The starting design was a 119-residue nanobody that sat against a TfoX/Sxy family protein from Candidatus Comchoanobacteraceae, mainly through its CDR2 and CDR3 loops.

Target sequence: MDRQETISQLKKIKNIGPAMAKKLYDAEIYRLEDLIKLGAEEAYIKIDESGGFCGIHHPAYLYALEGAIIDCGWKDLPQERKHELKAFAARL

Starting binder: EVQLVESGGGLVQPGGSLRLSCAASGFTFSSYLMSWVRQAPGKGLEWVSYIGVSGELINYADSVKGRFTISRDNSKNTLYLQMNSLRAEDTASYYCARFSTKRGAYDVWGQGTLVTVSS

Backbone model:
């Protein structure tokens, strides 16, 4: 699949809009199965290393990735998991 | 303790049906993506299907599409696999597994339930 088609498929994932789909593609994350295998934290690191966040770390990106993996809206994640992800982002 | 227990396996003829259950305990079942994974005798593990926490995200291996249906009942902490049109190549031990987003891997496995498809 080409870039445009891949981004179109990534946008179908829960919590993943056009901007995040482009960031995933640029980080060589092309399918939901790739994201599932990495997990939210490692996927976030790959996007950051590719320059996708422009040095700006925001826990909402991690919440979106986590929810994409488990099929949960990013606002509805368990509070304990949100706390862990927020702490992870703060250490970067 | 975190536990997954499969049931519902048995001997069935080709073309037959079985329904597998996986009872979860010791964790918040509704917060985890769950999968069925199978292992044919003497073979490696083969992923079969996964289902997301809301039941909206569902996927199947090509070898079982159209024949198997994964479902979950979060109020009963139970994962299901309805297997129809069974074939000899479906003979395997079937495991349910909990996915850990922290590890990017399945971190809790059941003991498995044996499905044998034979004339």
């Amino acid at each position: 699949m080409d870039r445009q088609e891949t981004i179109s498929q990534l946008k179908k994932i829960k919590n993943i809009g056009p901007a995040m789909a482009k960031k995933l593609y640029d980080a060589e994350i092309y399918r939901l199965e790739d994201l599932i295998k990495l997990g939210a934290e490692e996927a976030y690191i790959k996007i950051d290393e590719s320059g996708g966040f422009c040095g700006i770390h925001h826990p909402a990106y991690l919440y979106a990735l986590e929810g994409a993996i488990i099929d949960c809206g990013w606002k509805d994640l368990p509070q304990e998991r949100k706390h862990e992800l927020k702490a992870f982002a703060a250490r970067l | 303790e975190v536990q997954l227990v499969e049931s519902g396996g048995g001997l069935v003829q080709p073309g037959g049906s079985l329904r597998l259950s996986c009872a979860a305990s010791g964790f918040t079942f509704s917060s985890y993506l769950m999968s069925w994974v199978r292992q044919a005798p003497g073979k490696g593990l083969e992923w079969v299907s996964y289902i997301g926490v809301s039941g909206e995200l569902i996927n199947y291996a090509d070898s079982v599409k159209g024949r198997f249906t994964i479902s979950r009942d979060n109020s009963k902490n139970t994962l299901y696999l309805q297997m129809n049109s069974l074939r000899a190549e479906d003979t395997a031990s079937y495991y349910c597994a909990r996915f850990s987003t922290k590890r990017g891997a399945y971190d809790v496995w059941g003991q498995g339930t044996l499905v044998t498809v034979s004339s």

Residues are numbered sequentially along each chain, not by an antibody scheme. The binder's CDR2 lay along target Ile70, Asp71 and Cys72 and reached Lys14, Leu32, Glu33 and Ile36. Its CDR3 met target Ile36, Glu66 and Ile69, while binder Leu33 in CDR1 rested on target Ile70. Nothing was measured experimentally: all structures and effects on binding were computed.

## Candidate 1: position 57

The mutation was leucine 57 to phenylalanine, in CDR2. The leucine had packed against target Leu32 and Asp71, with a backbone hydrogen bond to the latter. With this mutation, the binder was predicted to hold the target less firmly. No reliable binding mode emerged, perhaps because the rigid ring fitted poorly in the leucine's space.

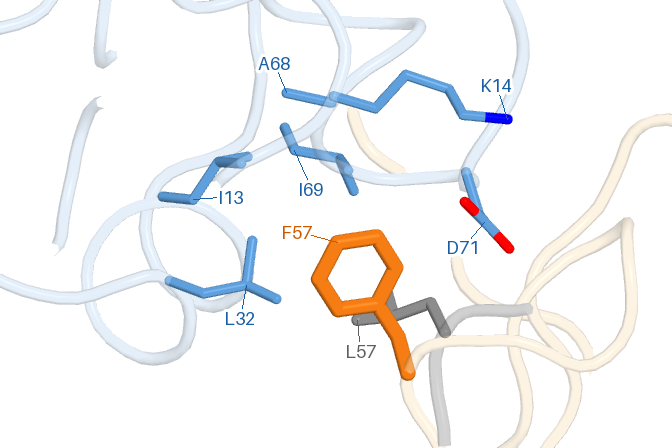
Leucine 57 to phenylalanine near target Leu32 and Asp71, with the old side chain gray, the new one orange and target residues blue. These views use one predicted model apiece and draw its polar contacts as dashes; the text goes by what most predictions agree on, which may be fewer bonds.

## Candidate 2: positions 53 and 101

This candidate combined valine 53 to isoleucine in CDR2 with threonine 101 to serine in CDR3. The valine had packed on target Ile70 and Cys72 and shared a backbone hydrogen bond with Ile70. The threonine had hydrogen-bonded to target Glu66 and touched Glu66 and Ile69. The binder bearing both outperformed the starting design in the prediction and became the parent sequence.

Ile53 kept the valine's contacts, while Ser101 gave up the packing but bonded to both Glu66 and target Arg81. Binder Gly55 gained a backbone bond to target Asp71, and binder Leu33 and Phe99 lost their packing on Ile70 and Ile69, respectively. The added hydrogen bonds may have helped, but neither mutation could be credited alone.

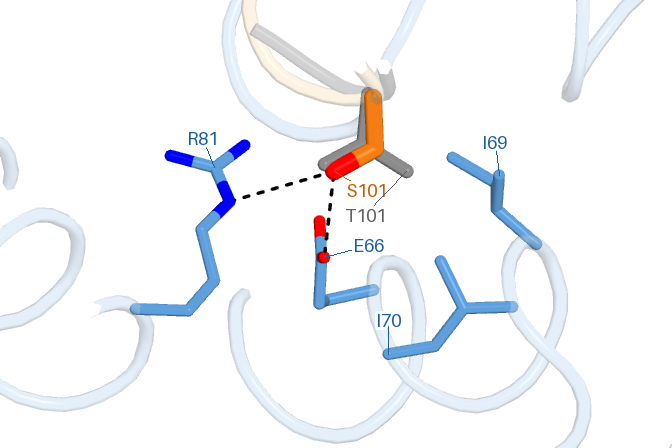
Threonine 101 to serine, with target Glu66, Ile69, Ile70 and Arg81.

## Candidate 3: position 57

Leucine 57 to asparagine put a polar amide in place of the side chain resting on target Leu32 and Asp71. For this variant, predicted binding deteriorated sharply, and its placement was uncertain. Asparagine is close to leucine in size, so the loss of nonpolar surface was a plausible cause.

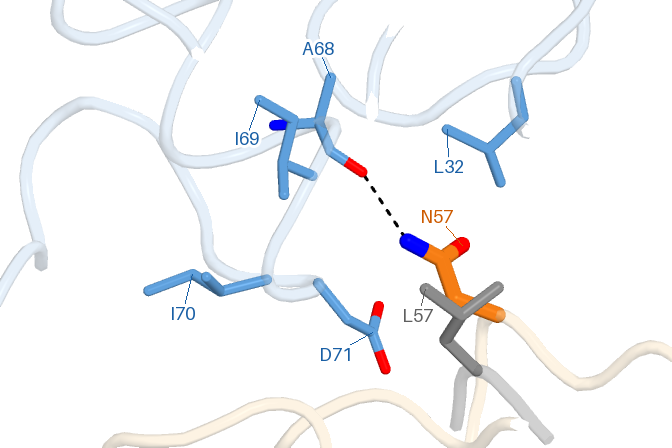
Leucine 57 to asparagine, with target Leu32, Ile70 and Asp71.

## Candidate 4: position 104

Glycine 104 to valine altered a CDR3 residue that had only grazed target Ile36 and Lys37. When it was applied, modelled contact with the target strengthened, and the candidate became the parent sequence.

Val104 packed against target Lys37, Leu38 and Gly39, apparently covering surface that glycine had left bare. Binder Lys102 gained packing and a salt bridge with target Glu84, and binder Ser101 added a backbone bond to Arg81, while binder Phe99 drew back from Ile36. The loop may have settled differently as a whole.

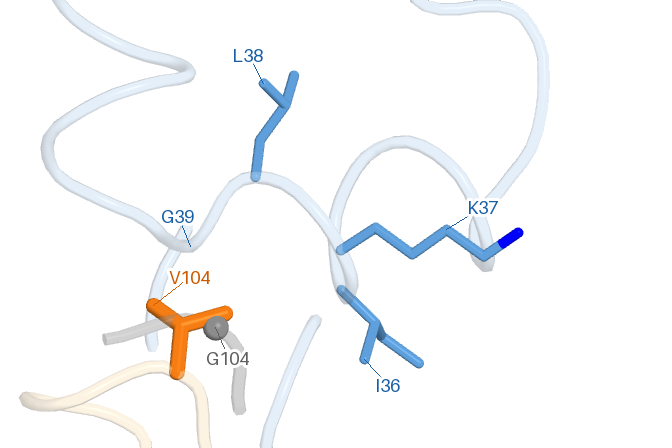
Glycine 104 to valine, with target Ile36, Lys37, Leu38 and Gly39.

## Candidate 5: positions 56 and 104

Glutamate 56 to asparagine was paired with valine 104 to histidine. The CDR2 glutamate had formed a salt bridge with target Lys14 and a backbone bond to Asp71, despite lying near that residue's negative charge. The valine had covered target Lys37 through Gly39. This variant's predicted binding fell far below that of the parent sequence, with no dependable pose. Losing the charge pair or the compact nonpolar contact could each have been responsible.

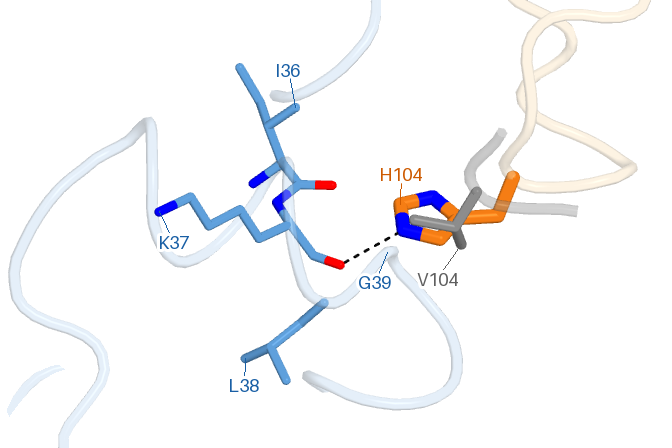
Valine 104 to histidine, with target Lys37, Leu38 and Gly39.

## Candidate 6: position 101

Serine 101 to aspartate replaced the hydroxyl that bonded to target Glu66 and Arg81. With aspartate, the binder was expected to hold the target far less firmly, and it could not be placed with confidence. A carboxylate might suit Arg81, but it probably repelled Glu66 and could not donate a hydrogen bond as serine and threonine had.

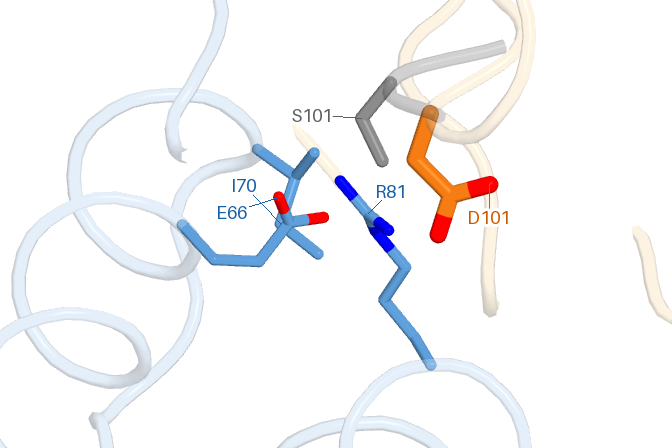
Serine 101 to aspartate, laid onto the parent's pose beside target Glu66 and Arg81.

## Candidate 7: positions 50 and 54

Tyrosine 50 to phenylalanine and serine 54 to leucine were made together in CDR2. The tyrosine had hydrogen-bonded to target Glu33 and packed on Ile36, and the serine had bonded to target Asp71 through both side chain and backbone. The binder bearing them greatly underperformed the parent sequence in the model and lacked a settled pose. Each mutation removed a hydroxyl facing an acidic residue, a likely cost that could not be divided between them.

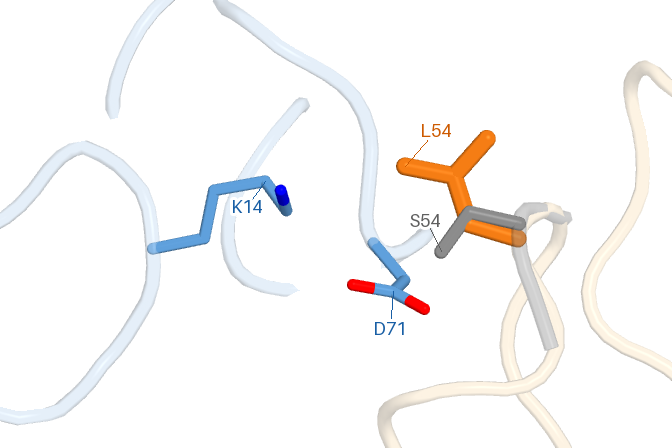
Serine 54 to leucine, with target Lys14 and Asp71.

## Candidate 8: position 53

Isoleucine 53 to tyrosine enlarged the residue that packed on target Ile70 and Cys72 and paired with the backbone of Ile70. For this variant, computed binding worsened greatly, and no clear arrangement was found. The ring was probably too bulky for a site where the two backbones met.

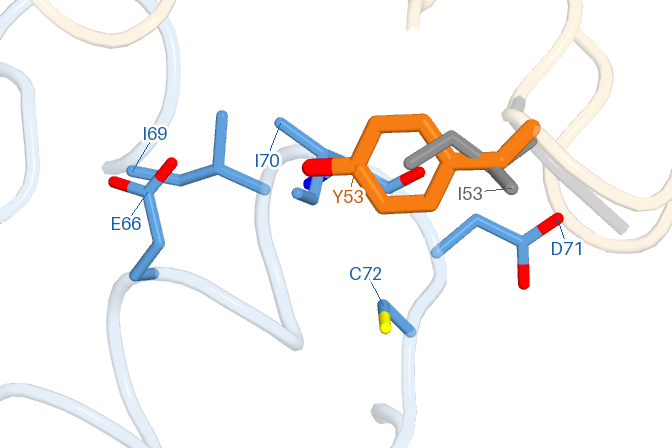
Isoleucine 53 to tyrosine, laid onto the parent's pose near target Ile70, Asp71 and Cys72.

## Candidate 9: position 52

Glycine 52 to asparagine added a side chain where CDR2 had lightly brushed target Ile70 and Asp71. When it was applied, predicted contact weakened markedly and the pose became uncertain. The sparse contacts did not explain this, although glycine may have allowed a close approach or a particular loop shape.

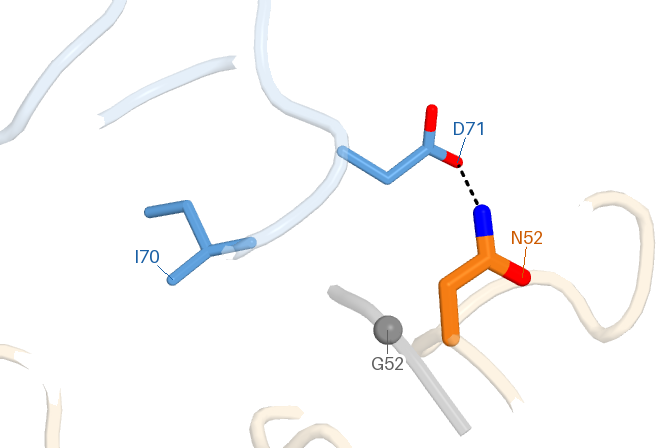
Glycine 52 to asparagine, with target Ile70 and Asp71.

## Candidate 10: positions 53 and 57

Isoleucine 53 to glutamine was combined with leucine 57 to tyrosine. The old side chains had lain on target Ile70 and Cys72, and on Leu32 and Asp71, respectively. This variant's modelled binding was much poorer than that of the parent sequence, without a trustworthy pose. Two aliphatic contacts had been exchanged for longer, more polar groups, and either exchange might have disturbed the fit.

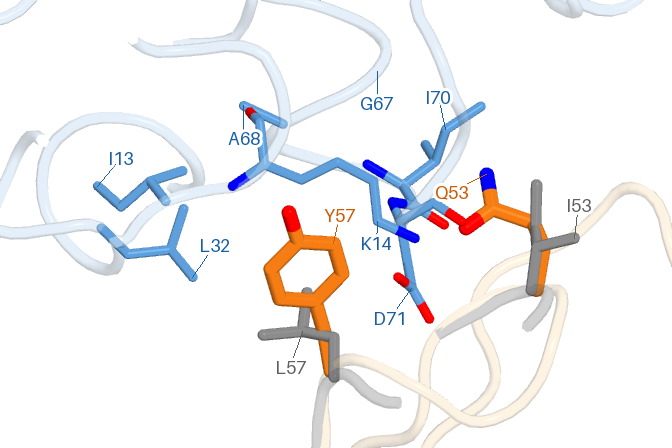
Isoleucine 53 to glutamine and leucine 57 to tyrosine, laid onto the parent's pose near target Leu32, Ile70 and Asp71.

## Candidate 11: position 57

Leucine 57 to aspartate introduced a charge at the contact with target Leu32 and Asp71. With it, the binder was predicted to grip the target much less firmly, in no well-defined orientation. Like asparagine, aspartate lacked leucine's nonpolar surface, and it may also have repelled Asp71.

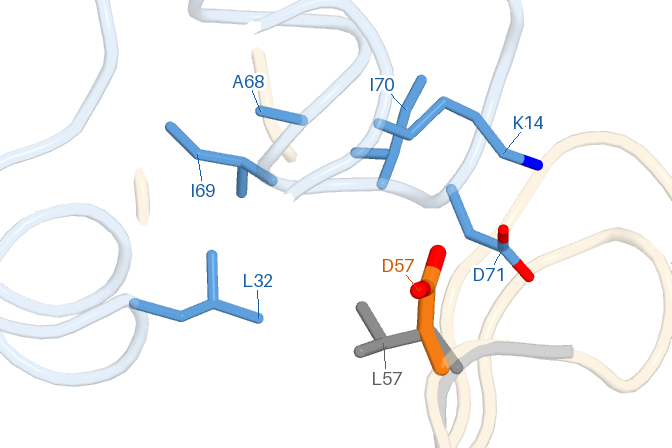
Leucine 57 to aspartate, laid onto the parent's pose near target Lys14, Leu32 and Asp71.

## Candidate 12: position 59

Asparagine 59 to tyrosine changed a CDR2 residue that had hydrogen-bonded to target Glu33. The binder bearing it was predicted to perform about like the parent sequence, which was retained. Tyr59 made no consistent target contact, and binder Tyr50 also lost its bond to Glu33, while binder Ser54 gained a backbone-to-backbone bond with Asp71. The bonds to Glu33 thus appeared dispensable, or were offset by that gain.

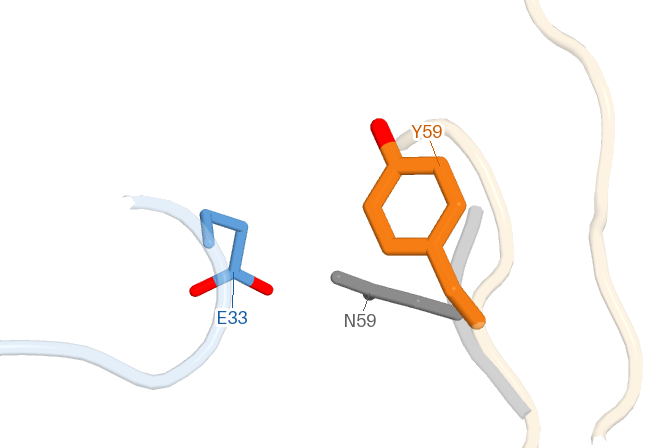
Asparagine 59 to tyrosine, with target Glu33.

## Candidate 13: position 52

Glycine 52 to phenylalanine placed a ring on the residue skimming target Ile70 and Asp71. For this variant, expected binding dropped steeply, and the complex was poorly defined. Since polar asparagine had fared similarly, lack of room seemed a likelier cause than polarity.

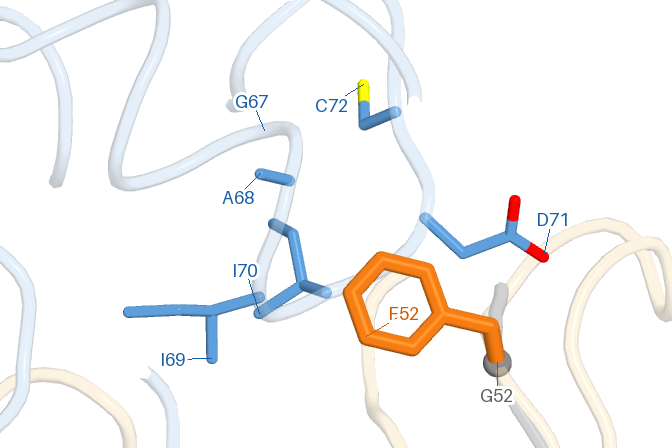
Glycine 52 to phenylalanine, laid onto the parent's pose near target Ile69, Ile70 and Asp71.

## Candidate 14: position 99

Phenylalanine 99 to leucine affected a CDR3 residue that by then had only marginal contact with target Ile36 and Ile69. When it was applied, computed contact weakened severely, leaving no reliable pose. The target contacts did not account for this; the ring may instead have supported the binder's own loops.

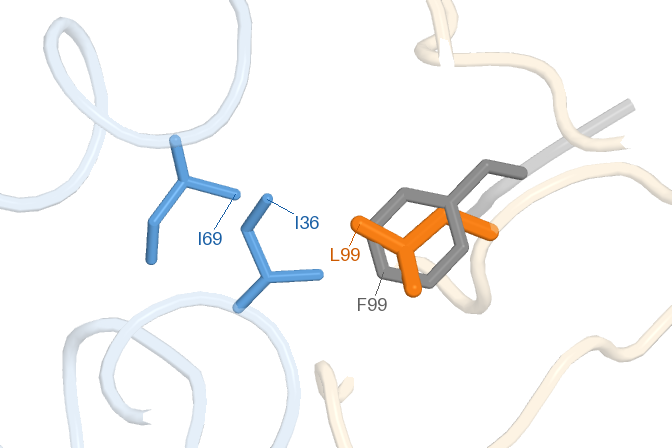
Phenylalanine 99 to leucine, with target Ile36 and Ile69.

## Candidate 15: positions 56 and 57

Glutamate 56 to histidine accompanied leucine 57 to isoleucine. The glutamate had paired with target Lys14, the leucine had packed on Leu32 and Asp71, and both had made backbone bonds to Asp71. This variant's predicted binding lagged far behind that of the parent sequence, and its position was unresolved. Loss of the negative charge or isoleucine's branching near the backbone could have contributed, but neither was tested alone.

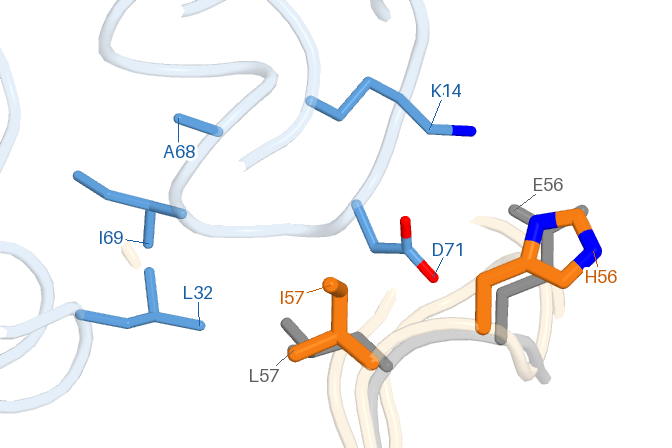
Glutamate 56 to histidine and leucine 57 to isoleucine, with target Lys14, Leu32 and Asp71.

## Candidate 16: position 53

Isoleucine 53 to valine restored the starting residue where isoleucine had packed on target Ile70 and Cys72 and bonded to the Ile70 backbone. With valine, the binder was predicted to hold the target more firmly, and this became the parent sequence.

Val53 kept the same contacts, and binder Ser54 gained a backbone-to-backbone bond with target Asp71. The smaller side chain may have let CDR2 sit closer. The result also suggested that Ser101 had driven the gain in candidate 2, although the background had since changed.

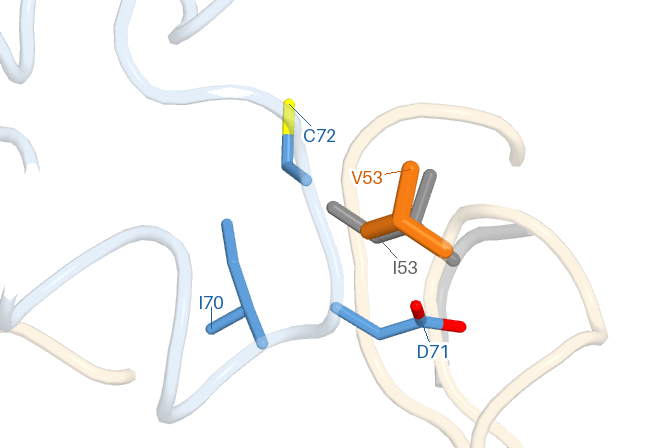
Isoleucine 53 to valine, with target Ile70, Asp71 and Cys72.

## Candidate 17: position 52

Glycine 52 to lysine put a long, positive side chain at the slight contact with target Ile70 and Asp71. The binder bearing it fell far short of the parent sequence in the prediction and had no credible pose. Despite the acidic Asp71 nearby, lysine fared like asparagine and phenylalanine, suggesting a need for glycine's small size or flexibility.

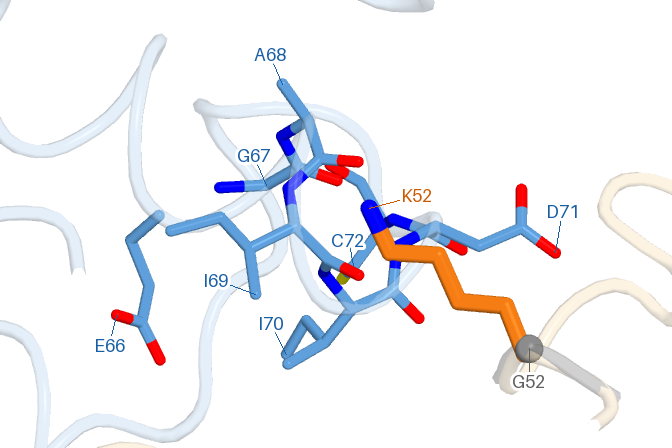
Glycine 52 to lysine, laid onto the parent's pose near target Glu66, Ile70 and Asp71.

## Final design and target preferences

Candidate 16 was the best overall, with a confidently modelled interface and far better predicted binding than the starting design. It differed from the start only by threonine 101 to serine and glycine 104 to valine.

Final binder: EVQLVESGGGLVQPGGSLRLSCAASGFTFSSYLMSWVRQAPGKGLEWVSYIGVSGELINYADSVKGRFTISRDNSKNTLYLQMNSLRAEDTASYYCARFSSKRVAYDVWGQGTLVTVSS

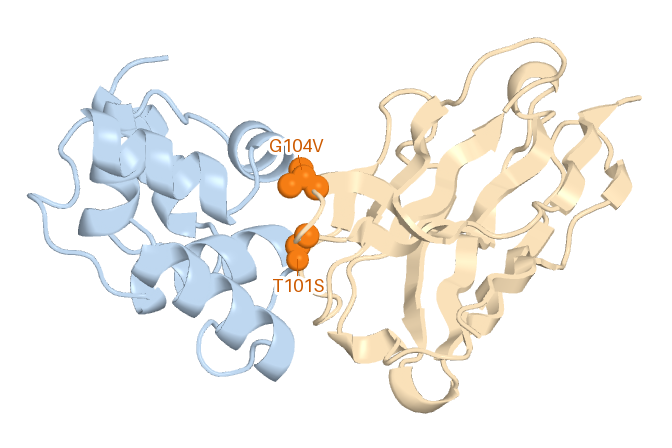
The final complex, with the target pale blue, the binder pale orange and the side chains that differ from the start as orange spheres.

The predictions favored a CDR2 fitted closely to target Ile70 through Cys72, with backbone hydrogen bonds from binder positions 53 through 57. They favored glycine at 52, a small branched hydrophobic residue at 53, and leucine at 57 against target Leu32. Binder Ser54 bonded to target Asp71 and Lys14, and binder Glu56 paired with Lys14, although both were replaced only alongside other mutations. The same caveat applied to binder Tyr50, which packed on target Ile36. Position 59 tolerated tyrosine.

In CDR3, the predictions favored a small hydroxyl residue at 101 between target Glu66 and Arg81, valine at 104 against target Lys37 and Leu38, and retention of Phe99. Binder Lys102 supplied a salt bridge to target Glu84 but was never varied. The changes to avoid were added bulk at 52, aromatic rings at 53 or 57, polar residues at 57, leucine at 99 and a negative charge at 101.